Designing a minibinder against a Branchiostoma pleckstrin homology protein

This site posed a problem of mixed chemistry: its largely helical surface placed greasy and aromatic side chains beside charged ones, so a binder had to cover the former without burying the latter unpartnered. The target was pleckstrin homology domain-containing family J member 1 from Branchiostoma.

Target sequence, possibly one domain of the protein: MRYSEKELLSLALQTPDREGKILHRMSGTKARLEGYKDRLIRLKANFLFLFKTNEQGQILEPVGAVLLERCKIQPEPKADKANVFSIALQDDPECKYYFACRSFEECTDWLTALRNASYENMRSNIMLLQSKLSRHTGQQRLQHSHIPAAGQ

Starting minibinder, 93 residues: DDEDEAFIAQAELIIERLQETLDRLRAGEPIPREELEELLAYAKDFLLASIERAAEIFANSSDPERRESAERQVELLSRALDVMEEVIDANDQ

All structures and outcomes here were predictions from a structural model, plausible but never verified by measurement. Each trial made three swaps in the best design so far, so no swap was tested alone. Swapped positions always belonged to the binder, and the residues they touched to the target.

Trial 1 swapped I to V at position 51, R to Q at position 79 and E to Q at position 85. Binder I51 had rested against target M122 and I126, E85 had formed a salt bridge with R123, and R79 had no regular partner. The predicted consequence was greatly weakened binding. No reliable pose emerged, so contacts could not explain the loss.

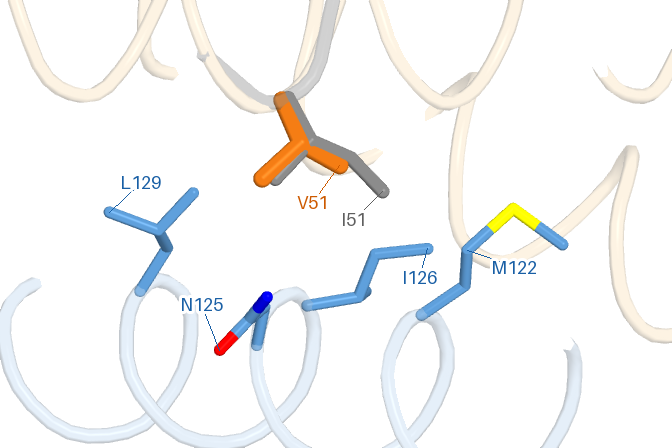
I to V at position 51, laid onto the earlier pose, with the old side chain gray, the new one orange and target M122, N125, I126 and L129 blue. Here and below, any dashes link polar atoms that lie close in one sampled model; some don't hold up in repeat predictions, and the text doesn't count them.

Trial 2 swapped L to Y at position 48, L to W at position 81 and D to T at position 82. Binder L48 had touched target E69 and M122, L81 had nestled among Y119, M122, R123 and I126, and D82 had paired with R123. One would expect this variant to bind about as tightly as the starting design, which was retained. In a different pose, Y48 met target T137 and L142, W81 met L129, K132, L133 and H136, and T82 was unengaged. The new aromatic packing may have offset what was lost.

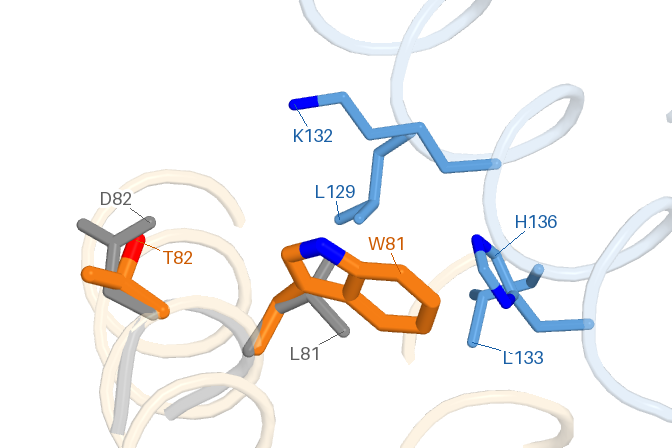
L to W at position 81 and D to T at position 82, with target L129, K132, L133 and H136.

Trial 3 swapped E to V at position 71, L to M at position 77 and E to R at position 85. The old residues had contacted target L133, I126 and R123, respectively. Carrying these swaps, the binder was essentially unchanged in predicted binding, and the starting design stayed. V71 and M77 kept the same partners, while R85 lost the salt bridge and only grazed target N116 and Y119, suggesting that this bridge was dispensable.

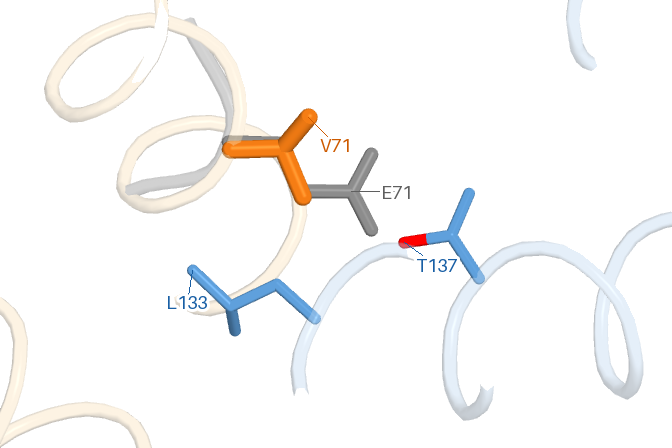
E to V at position 71, with target L133 and T137.

Trial 4 swapped K to E at position 44, L to Q at position 48 and D to N at position 92. Binder K44 had hydrogen-bonded to target S118 and touched M122, L48 had lain against E69 and M122, and D92 had no steady partner. This combination greatly improved predicted binding and became the best design so far.

Binder E44 now formed a salt bridge with target K72 and both hydrogen-bonded to and leaned on Y119. Q48 met target R70, while N92 touched T108 and T112 and hydrogen-bonded to D109. Binder R33 and E37 also reached target P75, and E37 paired with R115. An acid probably suited this basic patch better than lysine, and an amide could donate a hydrogen bond to target D109 where aspartate would be repelled.

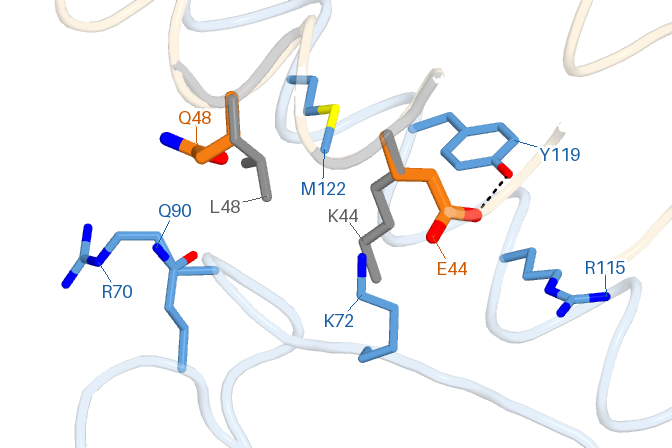
K to E at position 44 and L to Q at position 48, with target R70, K72, Q90, R115, Y119 and M122.

Trial 5 swapped E to D at position 37, A to R at position 41 and E to R at position 44. Binder E37 had engaged target P75 and R115, A41 had brushed K72 and Q74, and E44 had held K72 and Y119. The modelled consequence was much weaker binding than in trial 4. The pose shifted, D37 and R41 found no partners, and R44 lay on target Y119 and M122. Binder D45 also lost its bridge to K72. Adding positive charge beside a basic patch was a likely cause.

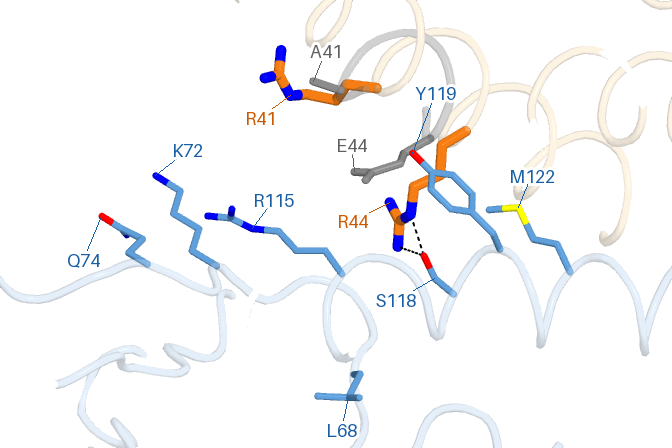
E to R at position 44 and A to R at position 41, with target L68, K72, Q74, R115, S118, Y119 and M122.

Trial 6 swapped Q to I at position 48, L to Q at position 81 and I to Q at position 88. Binder Q48 had touched target R70, L81 had sat among Y119, M122, R123 and I126, and I88 had covered R115, N116 and Y119. One would expect this variant to bind far more weakly than the best design so far. It docked differently, with I48 on target R141 and L142, Q81 on L129 and Q88 just reaching H136. Polar amides were probably poor replacements for the nonpolar cover around target Y119.

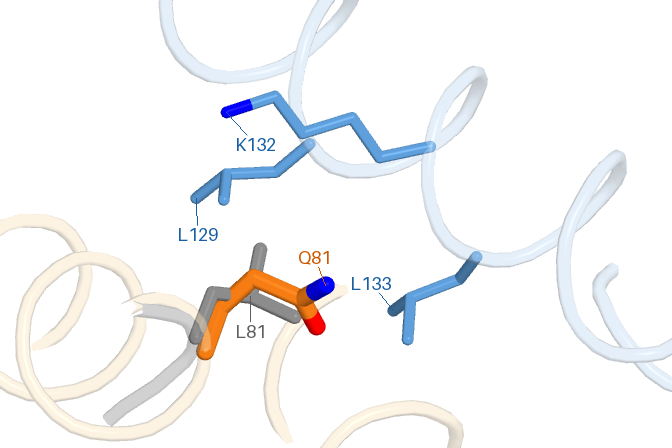
L to Q at position 81, with target L129, K132 and L133.

Trial 7 swapped A to R at position 41, E to I at position 85 and I to V at position 88. Binder A41 had skimmed target K72 and Q74, and I88 had covered R115, N116 and Y119. E85 had touched Y119 and paired with R123, close to the like-charged E120. Carrying these swaps, the binder was impaired in predicted binding relative to trial 4. In a new pose, I85 met target R123 and I126, and V88 met M122 and R123. R41 sat near target K72, so repulsion plausibly contributed.

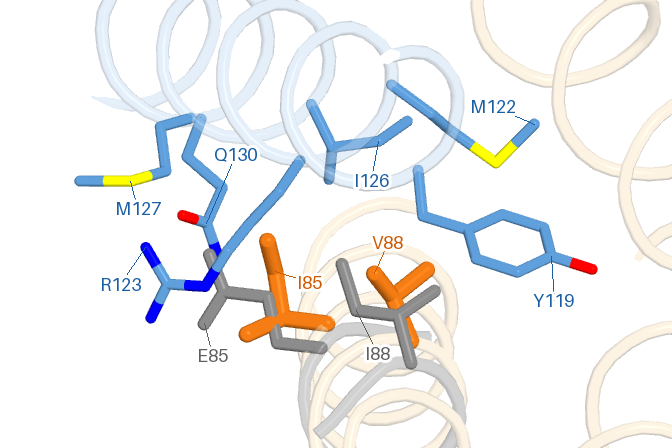
E to I at position 85 and I to V at position 88, with target Y119, M122, R123, I126, M127 and Q130.

Trial 8 swapped E to V at position 37, E to D at position 44 and Q to M at position 48. The glutamates had bridged to target R115 and K72, respectively, and Q48 had touched R70. This set worsened computed binding sharply against trial 4. The binder shifted, putting V37 on target Y3, M48 on M122, and D44 against A45 and N46, with hydrogen bonds to the latter. Valine could not form a salt bridge, and aspartate may have lacked glutamate's reach.

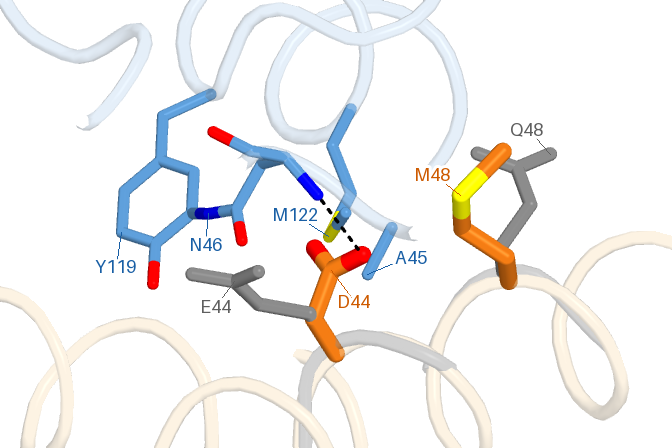
E to D at position 44 and Q to M at position 48, with target A45, N46, Y119 and M122.

Trial 9 swapped A to P at position 70, E to D at position 85 and I to V at position 88. Binder A70 had grazed target L133, E85 had engaged Y119 and R123, and I88 had covered R115, N116 and Y119. The predicted consequence was far weaker binding than in trial 4. In a different pose, P70 brushed target I126, while V88 and, faintly, D85 met H136. Proline may have disturbed this part of the third helix, though the contacts did not establish that.

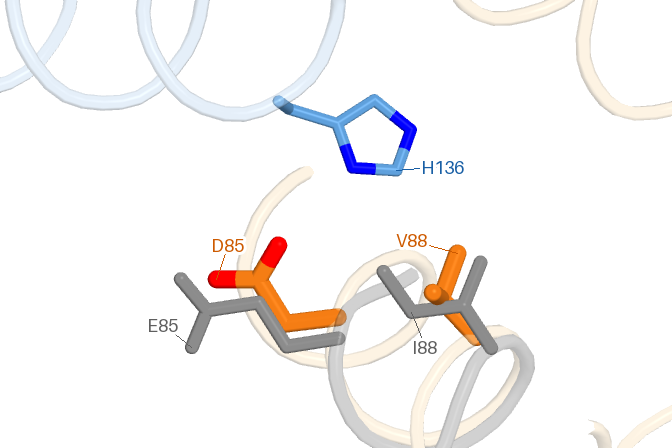
E to D at position 85 and I to V at position 88, with target H136.

Trial 10 swapped D to E at position 45, E to P at position 85 and I to V at position 88. Binder D45 had paired with target K72, E85 had engaged Y119 and R123 near E120, and I88 had covered R115, N116 and Y119. One would expect this variant to bind more tightly than the trial 4 design, and it became the best design so far.

E45 had no steady partner, P85 rested on target Y119, and V88 fitted against T112, R115 and Y119. Binder L81 gained a backbone hydrogen bond to target R123, E44 now paired with R115, and binder R67 lost its hold on H136. Relief of repulsion from target E120 may have helped, but could not be the whole story, since trial 7 also removed that charge. Valine at position 88 had appeared in two losing variants, so it was no guarantee either.

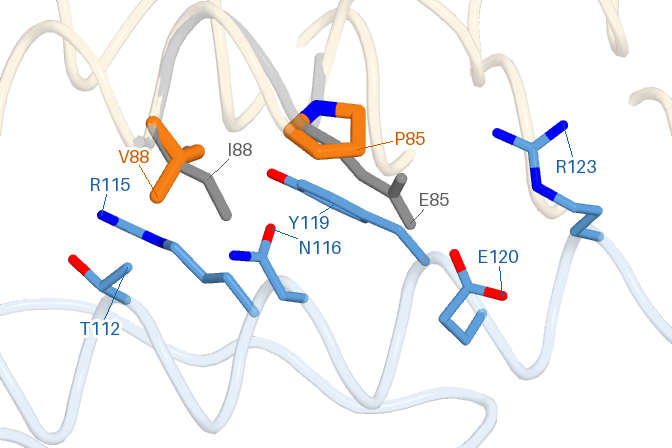
I to V at position 88 and E to P at position 85, with target T112, R115, N116, Y119, E120 and R123.

Trial 11 swapped E to K at position 44, E to F at position 52 and D to E at position 89. Binder E44 had held target R115 and Y119, E52 had paired with R70, and D89 had hydrogen-bonded to N116. Carrying these swaps, the binder was severely impaired in modelled binding relative to trial 10. The pose shifted as K44 engaged target E69, S118 and M122, leaving F52 and E89 unpartnered. Losing the bridges to both arginines, including that from binder E37, probably outweighed the new contacts.

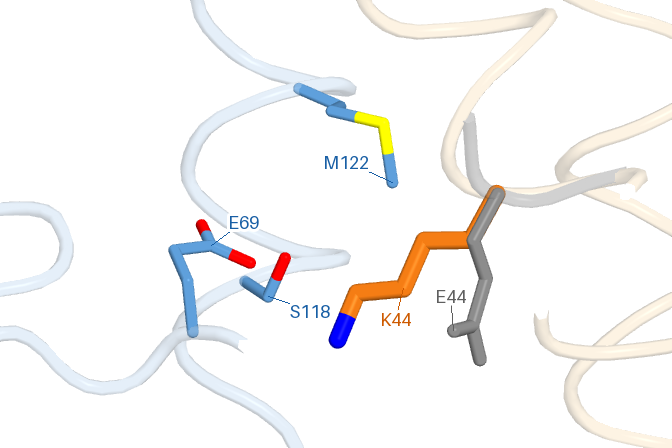
E to K at position 44, with target E69, S118 and M122.

Trial 12 swapped E to G at position 37, E to Q at position 52 and L to F at position 81. Binder E37 had engaged target P75 and R115, E52 had paired with R70, and L81 had contacted Y119, M122, R123 and I126. This trio greatly worsened predicted binding against trial 10. F81 kept most of leucine's contacts, but G37 made only a backbone hydrogen bond to target Q74, and Q52 made no lasting contact. The missing salt bridges seemed the likelier cause.

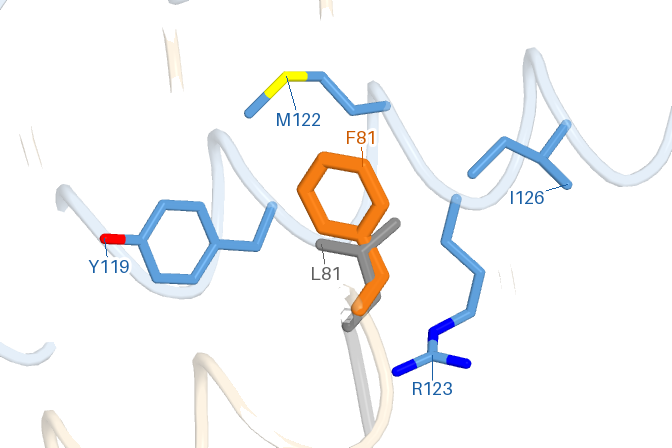
L to F at position 81, with target Y119, M122, R123 and I126.

Trial 13 swapped E to W at position 44, E to Q at position 71 and N to S at position 92. Binder E44 had held target R115 and Y119, E71 had touched L133, and N92 had engaged T108, D109 and T112. The computed consequence was much weaker binding than in trial 10. In a shifted pose, W44 spread over target A45, N46, A117, S118, Y119 and M122, Q71 hydrogen-bonded to T137, and S92 grazed M1. Broad packing apparently could not replace the specific polar pairings.

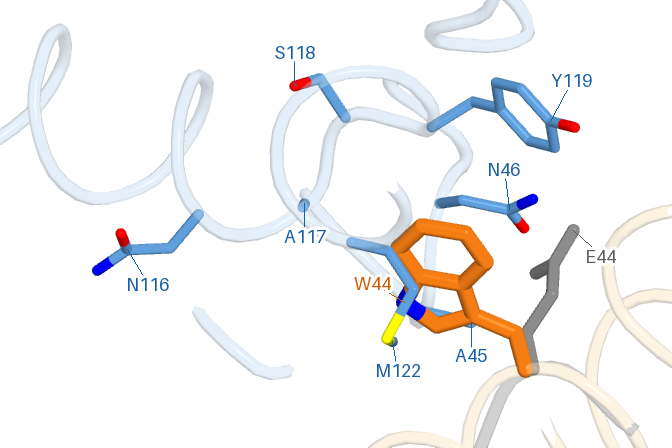
E to W at position 44, with target A45, N46, N116, A117, S118, Y119 and M122.

Trial 14 swapped E to F at position 44, E to D at position 52 and P to I at position 85. The glutamates had bridged to target R115 and R70, and P85 had rested on Y119. One would expect this variant to bind far more weakly than the best design so far. It docked differently, with F44 on target N125, I126 and L129, D52 paired with K132, and I85 on I126. This again suggested that binder E44 helped set the pose.

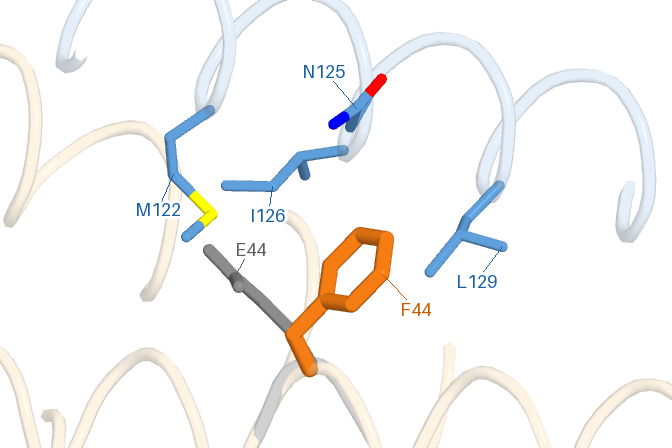
E to F at position 44, with target M122, N125, I126 and L129.

Trial 15 swapped E to D at position 37, E to A at position 52 and M to E at position 84. Binder E37 had engaged target P75 and R115, E52 had paired with R70, and M84 had lain against Y119. Carrying these swaps, the binder was greatly impaired in predicted binding relative to trial 10. The pose changed and none of the new residues found a steady partner, plausibly because shorter side chains gave up the salt bridges while a charge replaced nonpolar packing.

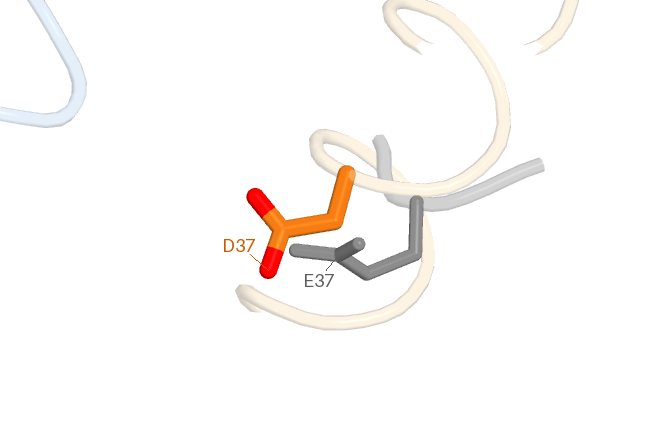
E to D at position 37, with no target residue close enough to be drawn.

The best design overall came from trial 10 and carried the swaps of trials 4 and 10: E44, E45, Q48, P85, V88 and N92. Its interface was confidently modelled, and its predicted binding was far better than at the start.

Final sequence: DDEDEAFIAQAELIIERLQETLDRLRAGEPIPREELEELLAYAEEFLQASIERAAEIFANSSDPERRESAERQVELLSRALDVMPEVVDANNQ

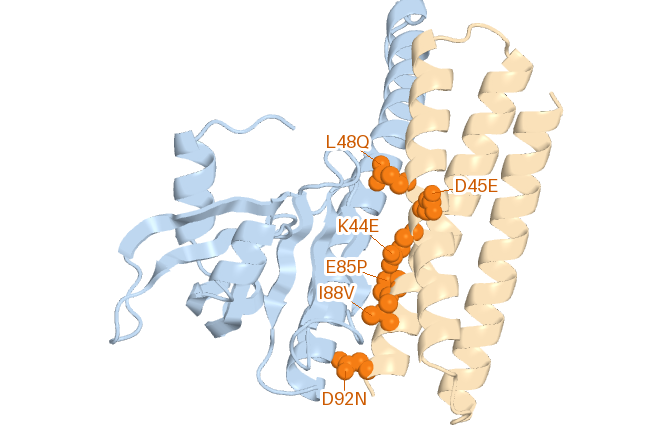
The whole final complex, with the target pale blue, the binder pale orange and side chains that differ from the start as orange spheres.

The predictions favored a nonpolar center edged by specific polar pairs. In the center, binder L47, I51, L81, M84, P85 and V88 covered the target helix around Y119, M122 and I126. At one edge, glutamates at positions 37 and 44 faced target R115, while E52 and Q48 met R70. At another, binder D89 hydrogen-bonded to target N116, and the amide of N92 to D109 and T112. Positions 45 and 85 did not need their salt bridges.

With the caveat that swaps always came in groups, the predictions argued against positive charge at positions 41 and 44, polar side chains at 81, 84 and 88, and shortening or neutralizing the glutamates at 37, 44 and 52. Position 44 gave the most repeated signal: every variant that replaced its glutamate, whether with a base, an aromatic or a shorter acid, moved on the target and was predicted to bind far more weakly.